Side-chain choices in a minibinder for an IS200-like transposase

This site asks a binder to handle two kinds of chemistry at once. Aromatic rings lie among arginines and lysines across strands, helices and loops, so a partner has to cover oily surface without stranding charged groups away from water. The target is a transposase IS200-like domain-containing protein from Pseudomonadota, and the binder is an 82-residue minibinder.

Target sequence: MSRYHRAWQPGGTWFFTLNLADRRRSLLTDHVAVLRRVVRQVQQRHPFTVHGWVVLPEHLHCVLELPATDSDFALRWRLIKGHFSRSIPPGEFISLSRRRHGERGIWQRRYWEHRIRNERDYRMHMDYLHFNPVKHGWVTRVRDWPYSTFHRLVAMGVYAEDWGGAMAI

Starting binder sequence: MVKYSKSDAEIFVEFYEYLKEALKNPLEGGRPSTDDPDDPDDDPDDPDDDNPDDVKKFIEDIFDIEELKKFYIKLKKQLKKQ

Here is the predicted structure of the unmutated complex.
Amino acid sequence: MSRYHRAWQPGGTWFFTLNLADRRRSLLTDHVAVLRRVVRQVQQRHPFTVHGWVVLPEHLHCVLELPATDSDFALRWRLIKGHFSRSIPPGEFISLSRRRHGERGIWQRRYWEHRIRNERDYRMHMDYLHFNPVKHGWVTRVRDWPYSTFHRLVAMGVYAEDWGGAMAI
Amino acid sequence: MVKYSKSDAEIFVEFYEYLKEALKNPLEGGRPSTDDPDDPDDDPDDPDDDNPDDVKKFIEDIFDIEELKKFYIKLKKQLKKQ
């Protein structure tokens, strides 16, 4: 609870969006266990606090808090993206192409970063990222998306279990 | 018929308004970034974060802004009727 309302400290709390290069594929959800393992490994060596994270088939959104003494999110993303790419089966790559920077070709090179400035900004980004699978039409209720921090936040009392979703009228 | 709750519809209305402000002031709302020290930001396939028009194109692409705008309009109509 206190970290959820944490003031905007040195190191900062950041919203990120990362996309796969080929958004017709579903590599992130197909290999979500790999992604989870890689994120945990990087987090152990380069700490960060996950406030929210939602994984879609071909993109992800997250809100992460970085330590004041080590706020290098570019290094963290390089390690996550690199380890993920090297850990999935070779047949999952676009093909035999090795022309563009080897295995990095499964991710878009650029990602979106936004420093969270205040409580309203934090809540807006947290709500958006958790609602995102409903926005994209994968599910009709937020609680039905398994690749999400929503369920943990429900257990912590941050969200009601039935938060987010279309209702019949 | 299926409709979104008022609070769900307000999520998208609020986030779209945020993106509109980011498009007006790209360096205030957020920015494109890279994690590759061996690949300069001058890659022609990537937006130049010193060029506001390239940042706007990046925001529009990464957030699917045209689809979001259509959804926003639909939700605003729903909220007005309720």

Every structure and every effect on binding described here comes from a computed assessment of the interface, with no experiment behind it. Each round makes its changes to the best binder so far, called the incumbent, and is judged against it.

Round 1. Q: Binder F71, in the third helix, has no lasting contact with the target. What does F71L do?

A: Predicted binding is stronger, and the variant becomes the incumbent. L71 makes no lasting contact either, although the backbone of binder D61 gains a hydrogen bond to target R23. The effect may be indirect, since contacts at the changed position do not explain it.

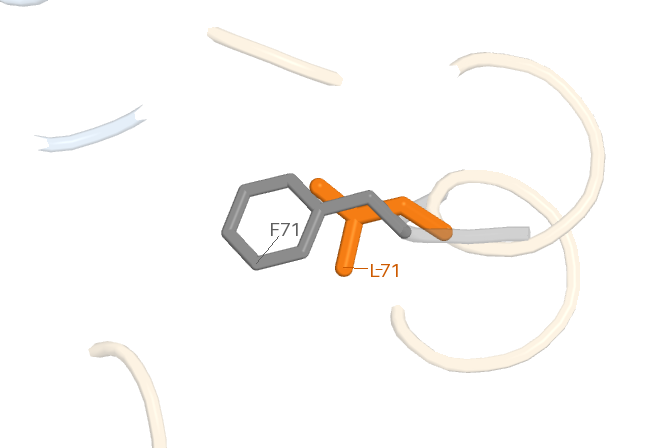
F71L is shown with the old side chain gray and the new one orange; target residues, blue in close-ups, are too distant to appear here. Throughout, dashed lines are the polar contacts of just the one model drawn; a bond that most other predictions lack is treated as absent in the text.

Round 2. Q: In the first helix, binder D8 rests against target F131 and G164 and hydrogen-bonds to the backbone of G165. How does D8G fare?

A: It gives weaker predicted binding and is dropped. Glycine makes only a backbone hydrogen bond with target G164, and binder Y4 loses touch with target F131. Removing the side chain probably loosens this corner, and glycine may also destabilize the helix.

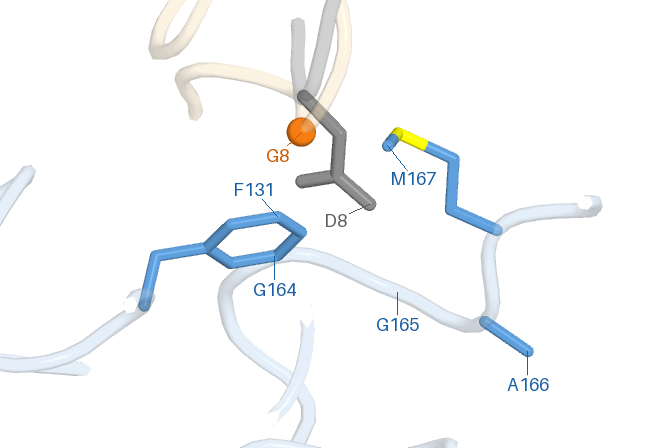
D8G is shown beside target F131, G164 and G165.

Round 3. Q: Binder F63, in the second helix, lies against target F15 and W112. What happens when F63Y adds a hydroxyl?

A: Predicted binding weakens, so F63 stays. Tyrosine keeps the contact with target W112 and hydrogen-bonds to T17, but leaves target F15, while several polar contacts elsewhere rearrange. The new bond apparently does not repay the lost ring contact.

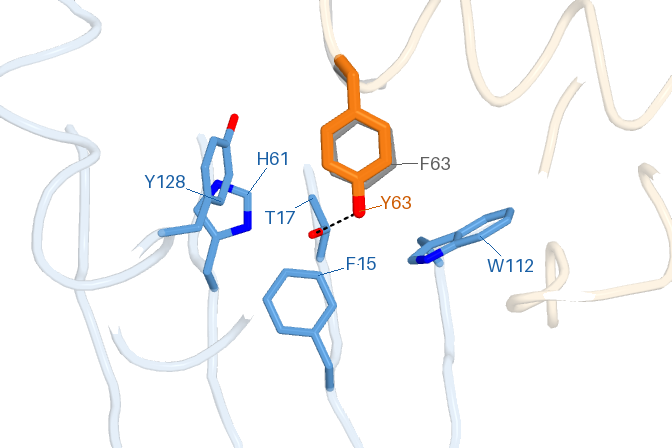
F63Y appears among target F15, T17, H61, W112 and Y128.

Round 4. Q: Binder Y4, in the opening loop, leans on target F131. What follows when Y4F removes its hydroxyl?

A: The incumbent stands, because predicted binding is weaker. Phenylalanine still meets target F131, so the contacts leave the difference unexplained.

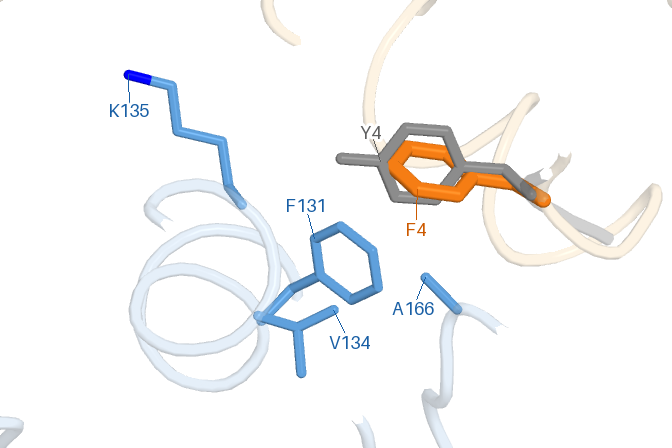
Y4F is drawn with target F131, V134, K135 and A166.

Round 5. Q: The binder's F15, in the first helix, nestles against the target's own F15, M124 and Y128. What is the effect of F15L?

A: Predicted binding is far weaker, and the change is discarded. The variant cannot be placed reliably on the target, so its contacts are unknown. Leucine plausibly lacks the size and flat face needed beside these target rings.

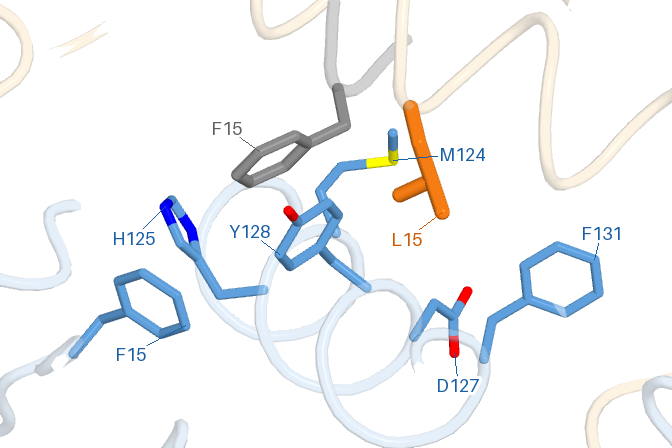
Binder F15L is shown near target F15, M124, H125 and Y128.

Round 6. Q: Binder I11, in the first helix, contacts target D127, F131 and W163, while binder T34, in a loop, grazes target A74, R109 and Y111. What comes of I11F/T34Y?

A: The pair weakens predicted binding, and neither change is kept. The modelled arrangement is too uncertain to show new contacts. A ring may crowd the space that I11 fills, but either enlargement could be responsible.

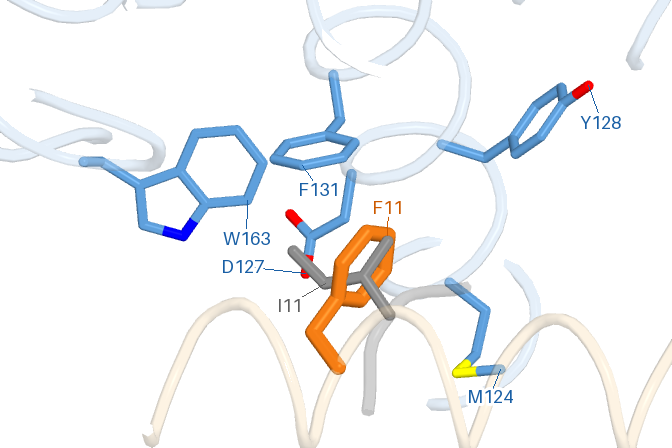
I11F is drawn with target D127, F131 and W163.

Round 7. Q: Binder F15 touches target F15, M124 and Y128, and binder E28, in a loop, has a backbone hydrogen bond to target R117. How does F15Y/E28Y compare?

A: Predicted binding is weaker, and the incumbent remains. Y15 contacts target M124, H125 and Y128 and hydrogen-bonds to H125, but no longer meets target F15. Y28 only brushes target H114 and R117. An awkwardly placed hydroxyl or the lost bond to R117 could each contribute.

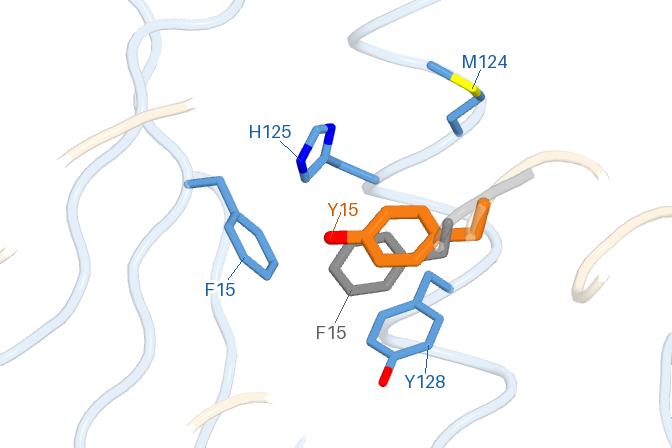
Binder F15Y appears beside target F15, M124, H125 and Y128.

Round 8. Q: Binder D8 engages target F131, G164 and G165, and binder I59, in the second helix, touches target W112. What does D8H/I59F bring?

A: It brings weaker predicted binding and is set aside. H8 extends to target V134, A166 and M167, and F59 stays against target W112. However, the binder shifts: its K6 approaches the like-charged target R123, and its E14 loses a salt bridge to target R120. The displacement may outweigh the added contacts, though neither change can be singled out.

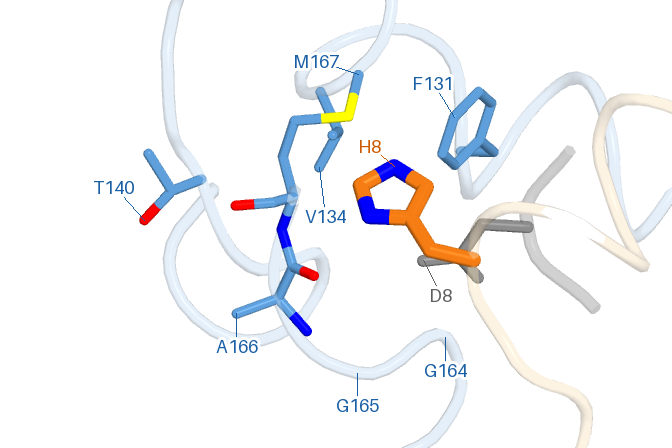
D8H is shown with target F131, V134, G164, A166 and M167.

Round 9. Q: Binder D49, in a loop, skims target R110, and binder L68, in the third helix, just reaches target K135. What results from D49P/L68F?

A: Predicted binding is far stronger, and both changes enter the incumbent. F68 settles against target Y128 and K135, while P49 remains at the fringe of target R110. Binder P32 and T34 gain contacts with that arginine, and binder S33 gains a hydrogen bond to target E113. The ring may fill a gap and the proline may steady the loop, but their shares cannot be separated.

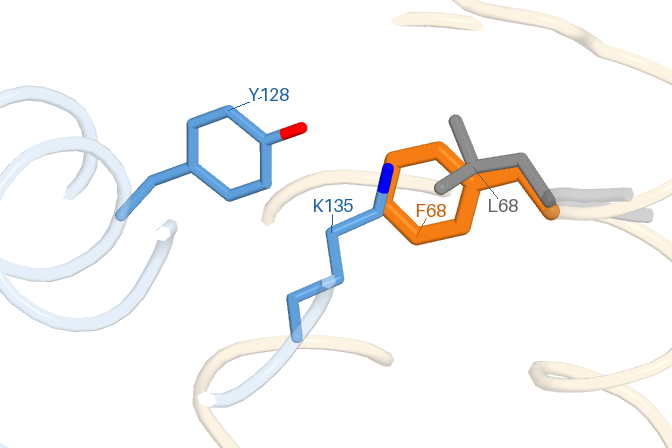
L68F is drawn next to target Y128 and K135.

Round 10. Q: Binder P37 sits in a loop without a persistent target partner. How does P37D affect the design?

A: Predicted binding is about the same, and P37 is retained. D37 makes glancing contact with target R109, and binder D36 now meets target R104. The added charge is probably too loosely engaged to matter.

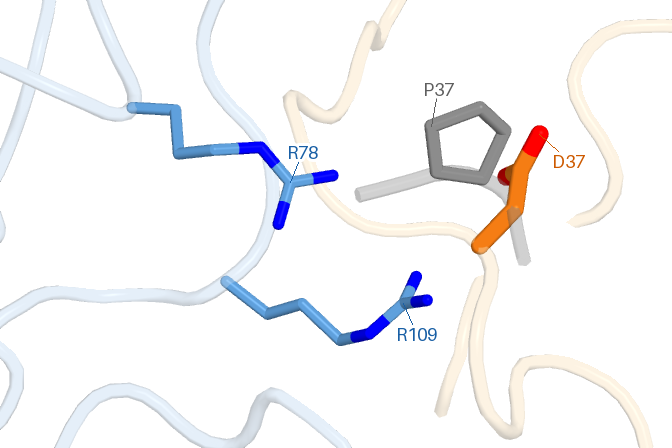
P37D appears with target R78 and R109.

Round 11. Q: Binder E14, in the first helix, forms a salt bridge with target R123 and lies against M124. What happens with E14S?

A: There is little difference in predicted binding, so the incumbent stays. Serine gives up the salt bridge but still touches target M124. The ion pair may contribute little because water competes for both charges.

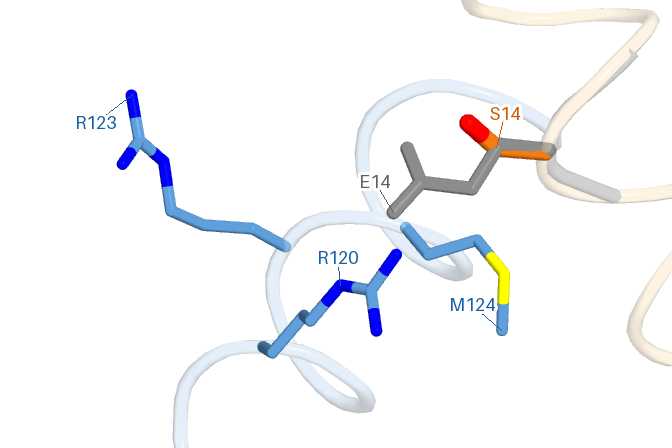
E14S is shown near target R120, R123 and M124.

Round 12. Q: With binder E14 again bridging to target R123 and touching M124, what does E14M do?

A: Predicted binding is essentially unchanged, and E14 remains. Methionine also keeps the contact with target M124 without a salt bridge. Since charged, small polar and oily side chains fare alike, this position seems permissive.

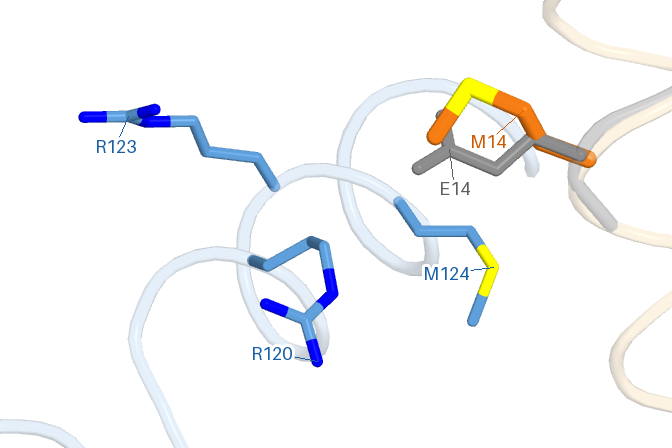
E14M is drawn alongside target R120, R123 and M124.

Round 13. Q: In a binder loop, T34 contacts target R109 and R110. Its neighbour D35 sits against target A74, W77, R78 and K81, hydrogen-bonding with R78 and pairing with the charge of K81. How does T34P/D35P fare?

A: Predicted binding holds roughly level, and the prolines are not adopted. Both only graze target R110, and P34 also brushes target E113. New salt bridges join binder D36 to target R78 and binder R31 to target E113, so nearby residues may be making up for the loss.

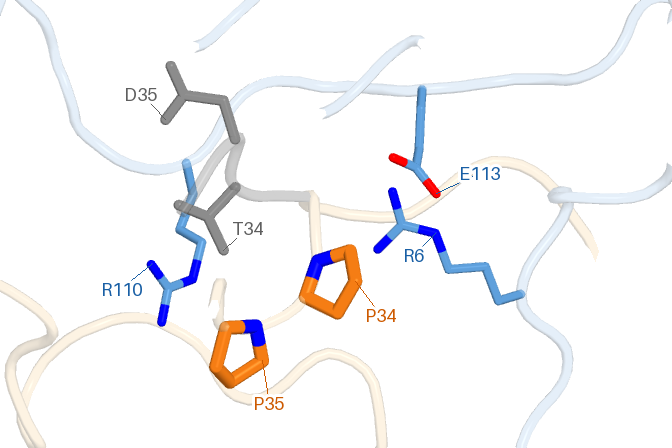
T34P/D35P is shown with target R6, R110 and E113, with the old binder laid onto the new pose.

Round 14. Q: Binder S33, in the strand, pairs backbones with target Y111, rests against it and hydrogen-bonds to target E113. Binder T34 meets target R109 and R110. What is the outcome of S33L/T34D?

A: Predicted binding is weaker, so both changes are dropped. L33 keeps the backbone pairing and reaches target F73, and D34 forms a salt bridge with target R109. Leucine cannot make serine's bond to E113, however, and hydrogen bonds from binder P32 to target R110 and binder D35 to the backbone of target R78 disappear. These losses may outweigh the gains.

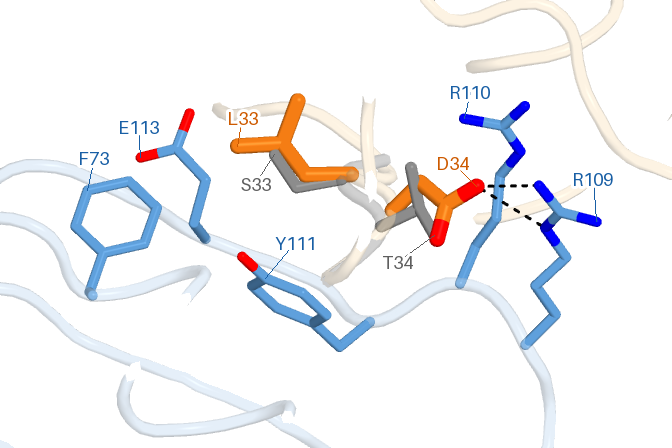
S33L/T34D appears among target F73, R109, R110, Y111 and E113.

Round 15. Q: Binder loop residue P47 lies against target R110, which binder P49 touches only lightly. What follows from P47Y/P49D?

A: Predicted binding becomes far weaker, and the prolines stay. Y47 still meets target R110, but the restored D49 has no stable partner. Hydrogen bonds from binder P32 to target R110 and binder S33 to target E113 vanish. Those bonds arrived in round 9, which suggests that P49 helps organize this region, although P47Y could also account for the loss.

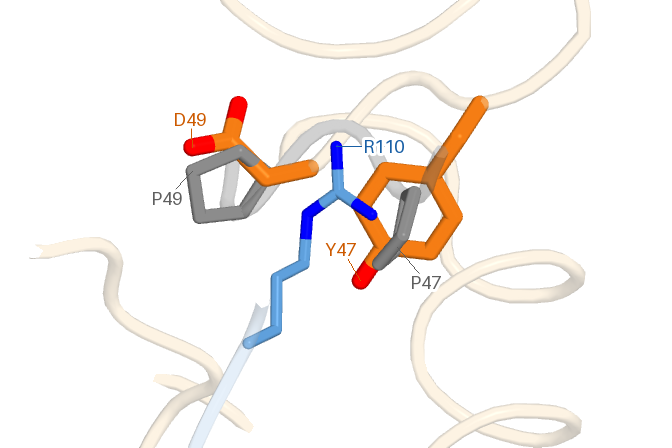
P47Y/P49D is drawn with target R110.

Round 16. Q: Binder F12, in the first helix, rests on target F131 and K135. How does F12L compare?

A: Predicted binding is stronger, making this the new incumbent. Leucine retains both partners and adds target Y128, although binder D35 loses its hydrogen bond to the backbone of target R78. A smaller aliphatic side chain probably fits more easily between the target rings.

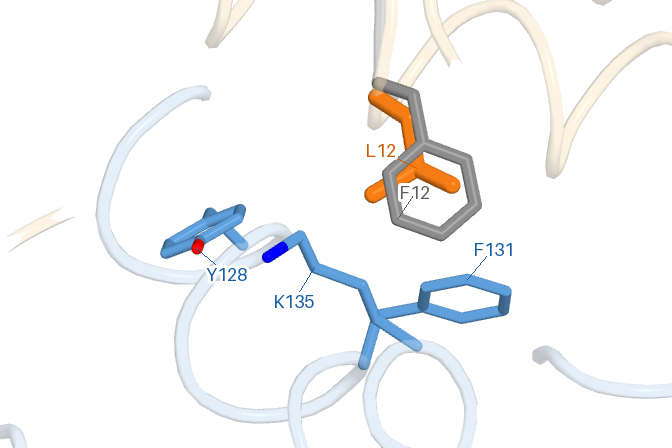
F12L is shown beside target Y128, F131 and K135.

Round 17. Q: Binder L12 now contacts target Y128, F131 and K135. What happens when L12I moves its branch point?

A: Predicted binding is much the same, and leucine is kept. Isoleucine holds target F131 and K135 but not Y128. This suggests that size or aliphatic character matters more here than that particular contact.

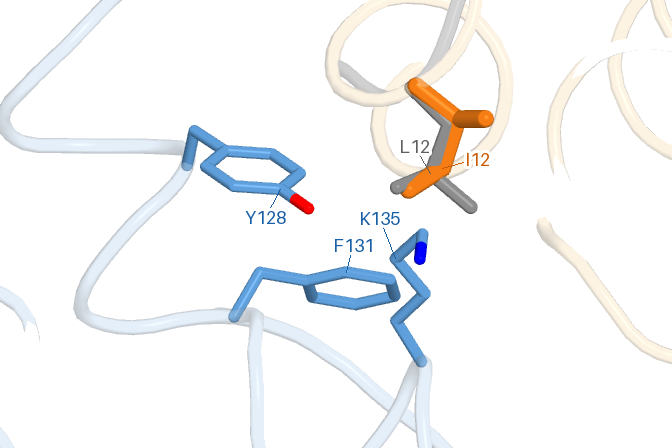
L12I appears with target Y128, F131 and K135.

Round 18. Q: Binder P32, in the strand, lies against target R110 and hydrogen-bonds to it through the backbone, while binder F68 contacts target Y128 and K135. What does P32Q/F68Y do?

A: It makes predicted binding weaker, and the incumbent stands. Y68 keeps the same partners, but Q32 only skims target R110, Y111 and W112, and salt bridges in the binder's acidic loop rearrange. A looser hold on R110 is a plausible cause, though a cost from the new hydroxyl cannot be excluded.

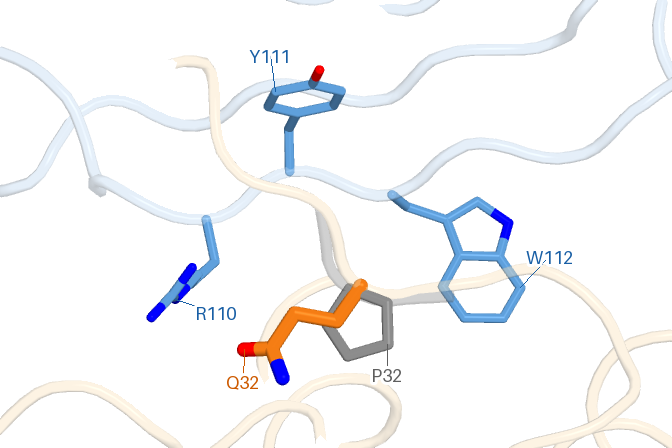
P32Q is drawn near target R110, Y111 and W112.

The best design overall is the incumbent from round 16. It carries F12L/D49P/L68F/F71L, and its predicted binding is far stronger than that of the start, with a confidently modelled interface.

Final binder sequence: MVKYSKSDAEILVEFYEYLKEALKNPLEGGRPSTDDPDDPDDDPDDPDPDNPDDVKKFIEDIFDIEEFKKLYIKLKKQLKKQ

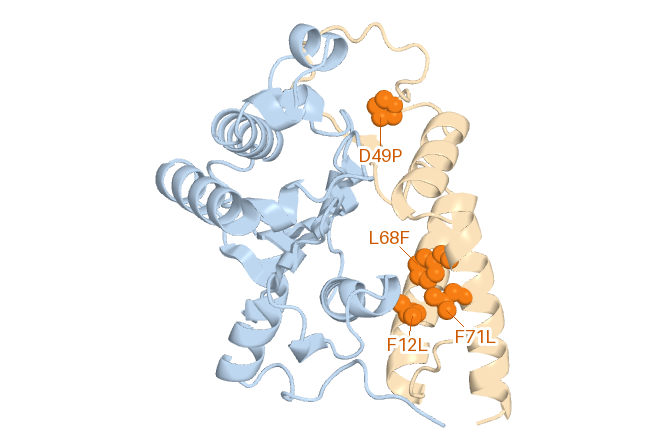
The final complex shows the target in pale blue, the binder in pale orange and the side chains that differ from the start as orange spheres.

The predictions favor a closely fitted hydrophobic face against the target helix bearing M124, Y128, F131 and K135. On the binder, that means phenylalanine at 15 and leucine or isoleucine at 12, flanked by I11 and Y18, with tyrosine at 4 and aspartate at 8 near target F131. Binder F68 and L71 extend the face toward target K135, though F68 is supported only together with P49. Binder F58, I59, I62 and F63 cover the target's strands, with phenylalanine preferred to tyrosine at 63.

On the charged side, the favored designs pair binder R31 to S33 with the target strand at Y111 and E113, and present an acidic loop to target R109 and R110. They keep serine at 33 and prolines at 32, 47 and 49, although the evidence for each comes from paired changes. Binder positions 14 and 37 tolerate the alternatives tried, as do 34 and 35 when both become proline.

The predictions argue against shrinking binder F15 to leucine, removing the side chain at 8, or replacing P47 and P49 together. They also discourage giving up a close fit for an extra hydrogen bond or salt bridge, since several variants gain one and still show weaker predicted binding.